# Fitting a minibinder to a helical face of amidophosphoribosyltransferase

A surface that mixes greasy and charged side chains poses a double problem: a binder must cover the first while leaving the second either solvated or paired. This helical site on amidophosphoribosyltransferase from Methylococcaceae is such a surface. The starting binder is a helical protein of 83 residues.

Target sequence: MMQRCPCCNARLGGSAVCPRCQTDLGHVDKAQQFAQYHLSESIRYWQEQSVEHSLKALELSLCLNKTELALGFRDFLIHQHCRSILDLLALKQWLSAKRRLYQVRLLMPHSQKLQQLSGFADYLLATHHQTDR

Starting binder: MSEEEKRLARRRPERLYRALLRAYRREARERPGSERFRRLRELVRRFERFRREFEAASDEEFRAVLERSNELFSEVLVELAKQ

This is the structural model for those sequences.
Amino acid sequence: MMQRCPCCNARLGGSAVCPRCQTDLGHVDKAQQFAQYHLSESIRYWQEQSVEHSLKALELSLCLNKTELALGFRDFLIHQHCRSILDLLALKQWLSAKRRLYQVRLLMPHSQKLQQLSGFADYLLATHHQTDR
Amino acid sequence: MSEEEKRLARRRPERLYRALLRAYRREARERPGSERFRRLRELVRRFERFRREFEAASDEEFRAVLERSNELFSEVLVELAKQ
Repeated sequence: MMQRCPCCNARLGGSAVCPRCQTDLGHVDKAQQFAQYHLSESIRYWQEQSVEHSLKALELSLCLNKTELALGFRDFLIHQHCRSILDLLALKQWLSAKRRLYQVRLLMPHSQKLQQLSGFADYLLATHHQTDR
Repeated sequence: MSEEEKRLARRRPERLYRALLRAYRREARERPGSERFRRLRELVRRFERFRREFEAASDEEFRAVLERSNELFSEVLVELAKQ
């Protein structure tokens, strides 16, 4: 049971609408519940190696509620994919790196490193022939 | 590693640690004898060991300490996703 408004910390006295800031706490509580649901789904998809489903669920979770856990998970995923893409580039698998960059495109706005890797992969493809392997 | 990469590498564990501590404190208050409380307590102990190692790490050790900690981060993520 919520005792205080999460927005302004006023005592609620059992009200669904905060008496101080007028926030509709029923909608806030639903958004927080849906954010947690989607975050759990995102992590489950990640464990199953369903990259695009994981990132879509994470995006939905973050749109509903920007928790430290969800932000921490996004940072963790950015790091993991940057490492994976660098490994592919080091193996001269430039098309595979581009495919991975596309798979993780929802992370692109949140990582300067991913953006730099995308430009680097484009440069490598433009200056070298890569047969599809 | 660049200084920017080091700053970002420090930020990632701090977000997870704060989330873990929040969950641990809530469980300690609401269900102090629970199995989940014991799992969270153990994760906190492991994370605090990581934080000491990470703070003490040389520039040469820094990357290796982070790589060894990926399993811990994964376990924290999975545990905190449960509700």

The binder's first helix sets arginines against the target's Glu68 and Asp75, while its third helix lays nonpolar residues on the target's Ile43, Leu69, Phe73 and Phe76. Each trial is compared with the reference, the best design up to that point. All structures and outcomes are computed predictions, with nothing measured experimentally.

## 1. S74N and L77F

With S74N and L77F together, the modelled interface deteriorates sharply. In the reference, binder Leu77 rests on target Phe73 and Phe76, and binder Ser74 grazes target Trp46 and Phe76. The variant has no reliable placement. An added ring may crowd this aromatic patch, but the two edits cannot be separated.

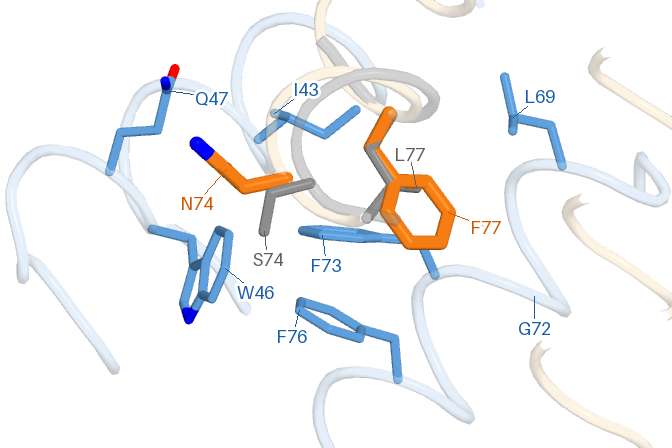
L77F and S74N near target Trp46, Phe73 and Phe76, with old side chains gray, new ones orange and target residues blue. The close-ups each come from a single predicted structure, whose polar contacts are dashed; only those that persist from model to model count as bonds in the text.

## 2. L16M

L16M gives a poorer predicted binder. Binder Leu16 covers target Gly72, whose lack of a side chain leaves the helix backbone accessible. The more flexible methionine holds no lasting contact, and a new one between binder Ser74 and target Trp46 apparently does not compensate.

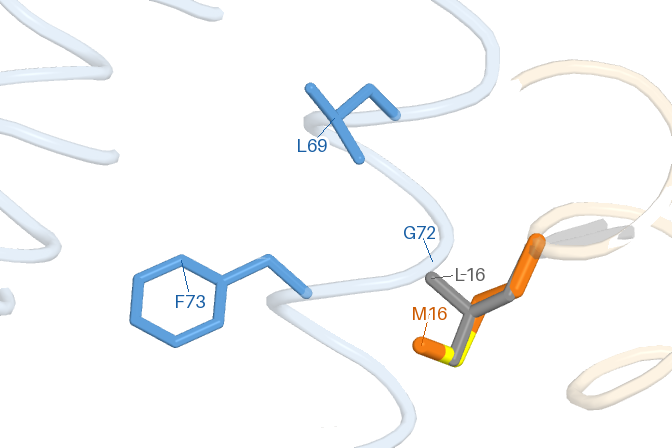
L16M beside target Leu69, Gly72 and Phe73.

## 3. R15F

R15F makes the modelled interface much worse, leaving no dependable pose. Binder Arg15 lies across target Leu71 and Gly72 and forms a salt bridge with Asp75. Phenylalanine could supply packing, but probably suits the neighbouring acids badly because it has no polar group.

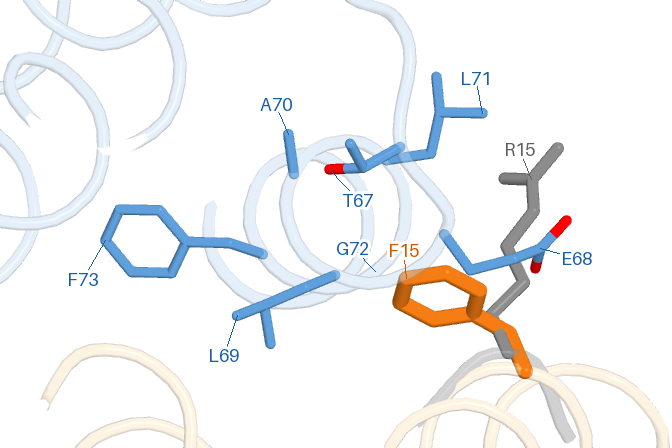
R15F, laid onto the reference pose, near target Glu68, Leu71 and Gly72.

## 4. A81R

The A81R variant is a far poorer predicted binder, with no convincing placement. Binder Ala81 touches target Ile43 and hydrogen-bonds through its backbone to target Ser40. So close an approach probably leaves little room for arginine.

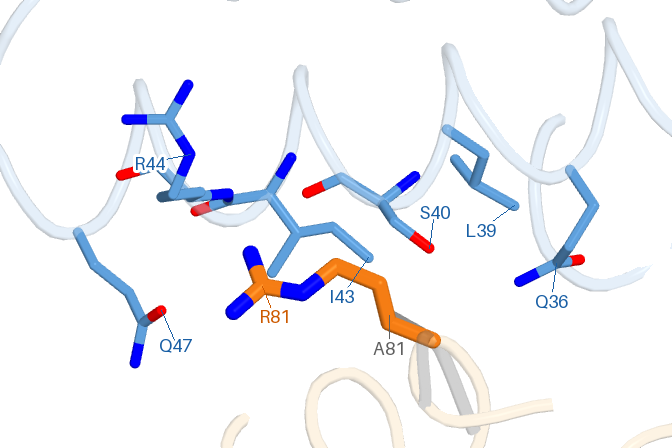
A81R, laid onto the reference pose, near target Ser40, Ile43 and Arg44.

## 5. V78M

After V78M, the modelled interface deteriorates greatly and the pose becomes uncertain. Binder Val78 sits against target Gln47. Methionine extends nonpolar bulk toward that amide, possibly a poor match, though the original contact hardly explains so large a loss.

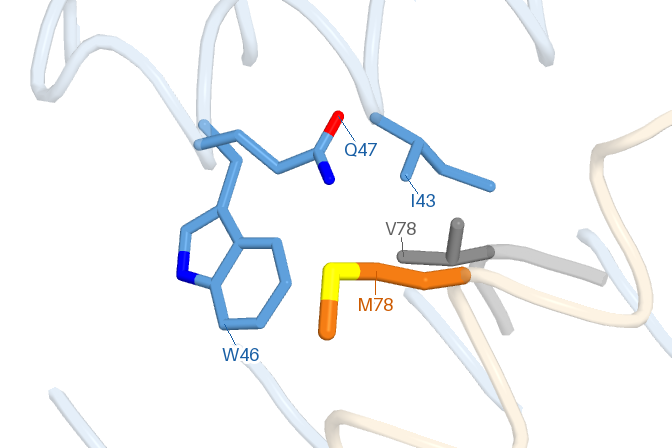
V78M beside target Ile43, Trp46 and Gln47.

## 6. L77R

L77R yields a much poorer predicted binder that cannot be placed with confidence. Binder Leu77 meets target Phe73 and Phe76. Arginine would bring a charge into this hydrophobic patch, probably shedding water without finding an acidic partner.

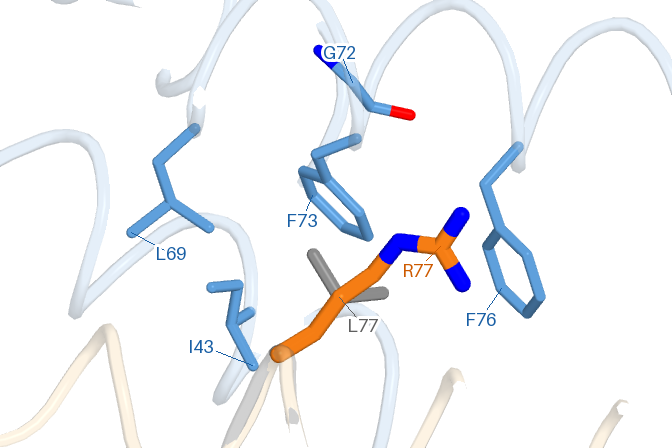
L77R, laid onto the reference pose, near target Ile43, Phe73 and Phe76.

## 7. E67Q and S74L

Combining E67Q and S74L severely degrades the modelled interface, and no trustworthy pose remains. Binder Glu67 only brushes target His79, as binder Ser74 does target Trp46 and Phe76. These light contacts cannot show whether the lost charge or the added bulk is responsible.

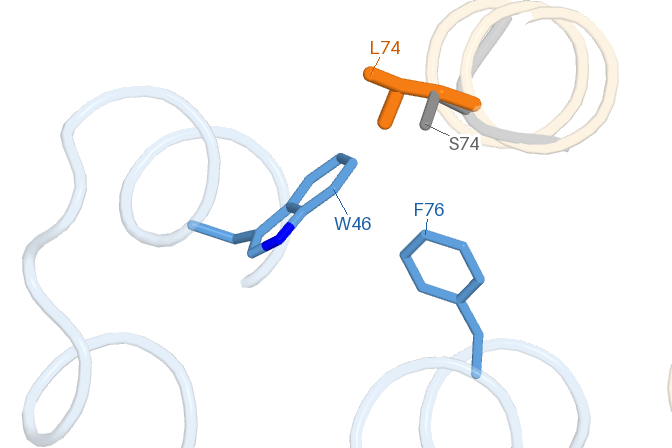
S74L, laid onto the reference pose, near target Trp46 and Phe76.

## 8. R18Y

R18Y produces a far poorer predicted binder with an unsettled pose. Binder Arg18 forms a salt bridge with target Glu68. Tyrosine can donate a hydrogen bond but carries no positive charge, which suggests that the ion pair matters here.

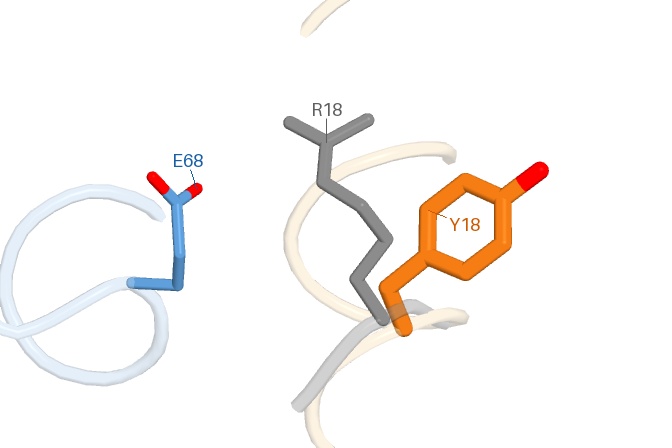
R18Y beside target Glu68.

## 9. F62L

With F62L the modelled interface improves, and the variant becomes the reference. Neither phenylalanine nor leucine at this position in the binder's third helix holds a steady target contact. The contacts do not explain the gain, which may arise within the binder's own packing.

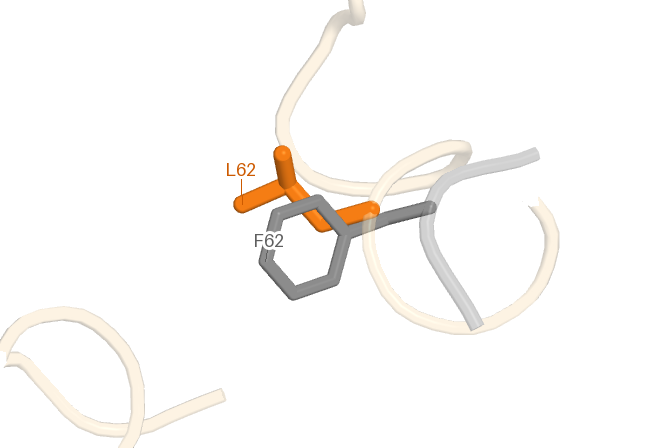
F62L, with no target residue close enough to draw.

## 10. L80I

L80I gives a much poorer predicted binder. Both residues at binder position 80 touch target Leu69, so no missing contact accounts for this. Isoleucine branches nearer the backbone and is less favorable in helices, which may disturb the fit near the end of this helix.

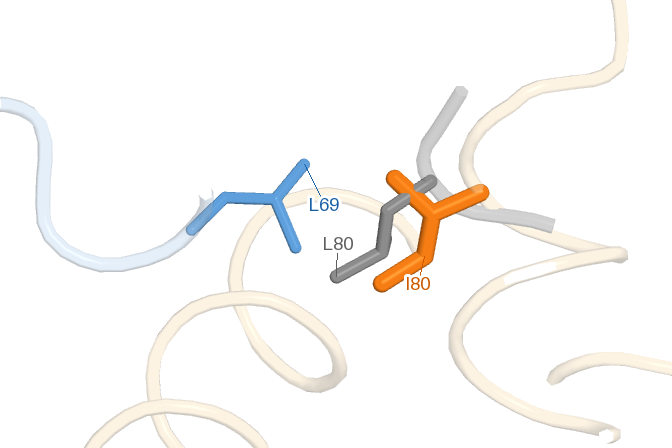
L80I beside target Leu69.

## 11. L77I

The modelled interface improves with L77I, which is carried forward. Binder Ile77 keeps leucine's contacts with target Phe73 and Phe76 and adds target Ile43, although binder Val78 loses touch with target Gln47. The different branching seems to fill the hydrophobic patch better without adding bulk or charge.

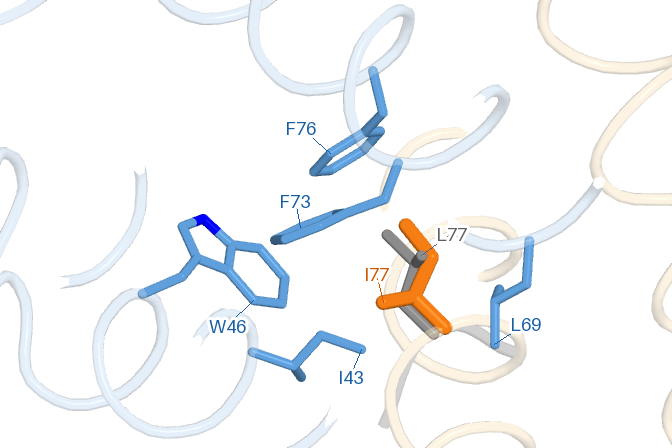
L77I among target Ile43, Phe73 and Phe76.

## 12. F50Y

F50Y makes a better predicted binder and joins the reference. This position in the binder's second helix has no stable target contact before or after, so the hydroxyl presumably acts indirectly. Binder Arg15 gains a salt bridge to target Glu68, while binder Ser74 and Val78 meet target Trp46 and Gln47, respectively. Binder Arg12 loses its packing on target Asp75 and its hydrogen bond to His79.

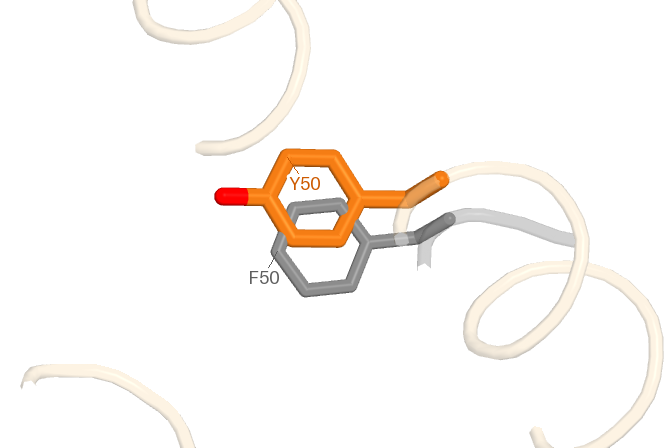
F50Y, with no target residue within drawing range.

## 13. L80F

On introducing L80F, the modelled interface deteriorates. Binder Phe80 still touches target Leu69, but binder Arg15 loses its bridge to target Glu68 and binder Ser74 leaves target Trp46. Together with the isoleucine result, this suggests that the position needs leucine's shape as well as its hydrophobicity.

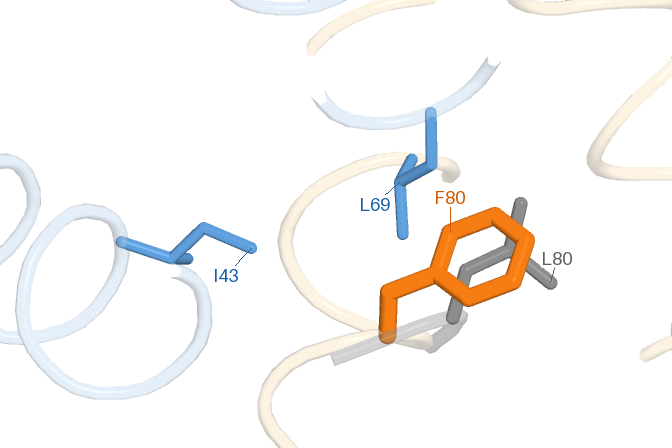
L80F near target Ile43 and Leu69.

## 14. R18K

R18K leaves the modelled interface about as good as before, and the reference stands. Binder Lys18 preserves the salt bridge to target Glu68. Elsewhere, binder Ala81 regains its backbone hydrogen bond to target Ser40, and binder Val78 leaves target Gln47. Set against tyrosine, lysine suggests that positive charge is the essential feature.

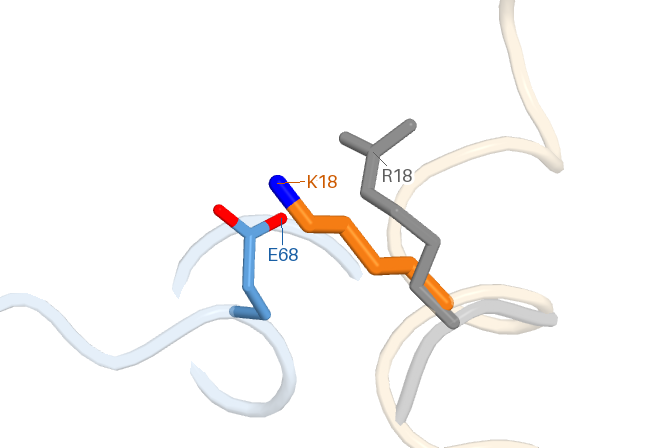
R18K beside target Glu68.

## 15. P13G and R45E

P13G and R45E together give a better predicted binder, and both are kept. Neither position, in the binder's first and second helices respectively, steadily touches the target before or after. Binder Arg11 regains its bridge to target Asp75, and binder Arg12 settles on target Asp75 and Phe76. Binder Arg15 loses target Glu68, and binder Ser74 loses target Trp46. The first helix may sit differently, but neither edit can be credited alone.

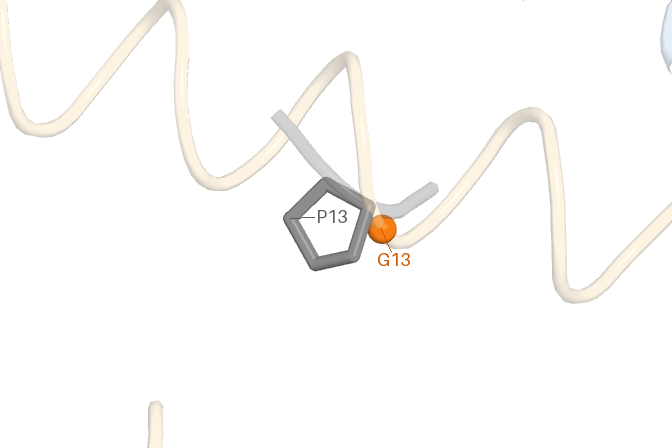
P13G, with no target residue near enough to show.

## 16. R11M

R11M causes the modelled interface to deteriorate. Binder Arg11 pairs with target Asp75, whereas neutral methionine finds no steady partner. Binder Arg12 trades packing on target Phe76 for a hydrogen bond to His79, and binder Arg15 packs and pairs with target Glu68. These shifts apparently cannot replace the lost bridge.

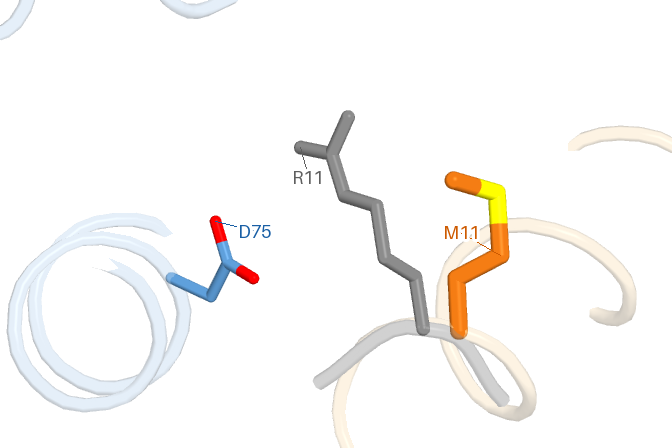
R11M near target Asp75.

## 17. R11K and A19M

The pair R11K and A19M gives a far poorer predicted binder. Binder Lys11, although positive, does not keep the bridge to target Asp75. Binder Met19 touches target Glu68 and Leu69, as alanine does, but binder Arg12 and Arg15 lose their packing on target Phe76, Leu71 and Gly72. New contacts, binder Arg22 with target Glu68 and binder Ser74 with target Trp46, do not rescue it. Lysine's shorter reach or methionine's bulk could be responsible.

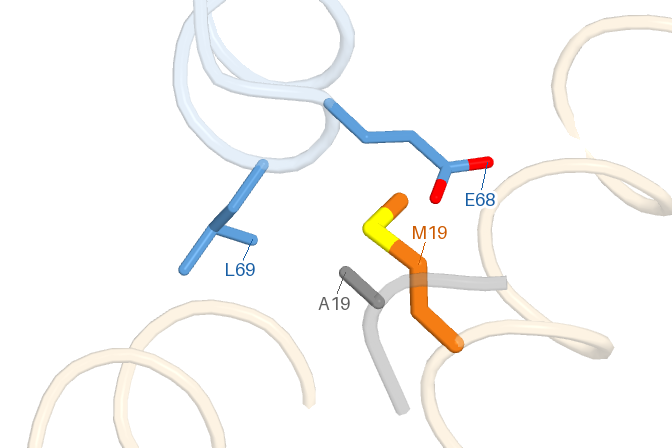
A19M beside target Glu68 and Leu69.

## 18. R15H

With R15H the modelled interface is essentially unchanged, so the reference keeps arginine. Binder His15 still covers target Leu71 and Gly72, exchanging the Asp75 salt bridge for a hydrogen bond to Glu68, which binder Arg18 now also packs against. Unlike phenylalanine, this ring offers the acids a polar partner, which may explain its tolerance.

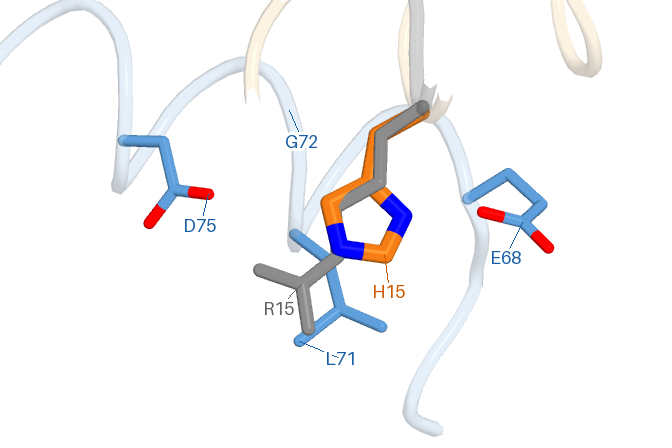
R15H near target Glu68, Leu71, Gly72 and Asp75.

## 19. V78Q

V78Q gives a comparable predicted binder and is not adopted. Binder Gln78 keeps valine's packing on target Gln47 and adds a hydrogen bond, whose benefit may be offset by displacing water. Its tolerance suggests that length alone does not explain the methionine result, although the reference has changed in between.

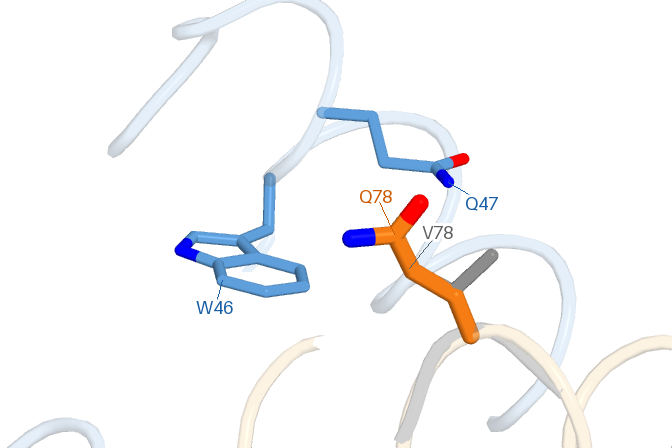
V78Q beside target Trp46 and Gln47.

## The resulting design and what the site favors

The best design carries P13G, R45E, F50Y, F62L and L77I. It is a far better predicted binder than the start, with a confidently modelled interface.

Final binder: MSEEEKRLARRRGERLYRALLRAYRREARERPGSERFRRLRELVERFERYRREFEAASDEELRAVLERSNELFSEVIVELAKQ

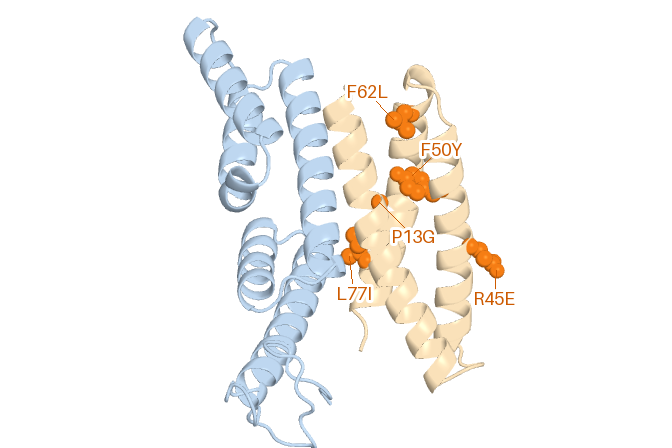
The final complex, with the target pale blue, the binder pale orange and side chains that differ from the start as orange spheres.

The predictions favor a closely fitted aliphatic patch on the binder's third helix. Isoleucine suits position 77, where it finally meets target Ile43, Trp46, Phe73 and Phe76, with binder Phe73 also covering target Phe76. Leucine suits position 80 against target Leu69, small alanine suits 81 near target Ser40, and valine or glutamine suits 78 beside target Gln47. Further along this face, binder Asn70 hydrogen-bonds to target Gln80 and binder Glu67 pairs with target Arg83, though binder Arg63 brings a like charge near that arginine.

On the binder's first helix, the predictions favor partners for the target's acids: arginine at 11 for Asp75, arginine or lysine at 18 for Glu68, and arginine or histidine at 15, combining polarity with packing. Leucine is preferred at 16, over target Gly72.

They disfavor arginine at binder positions 77 and 81, isoleucine or phenylalanine at 80, methionine at 11, 16 and 78, phenylalanine at 15 and tyrosine at 18. Because the other retained edits make no steady target contact, the predictions also favor attention to the scaffold that holds these side chains in place.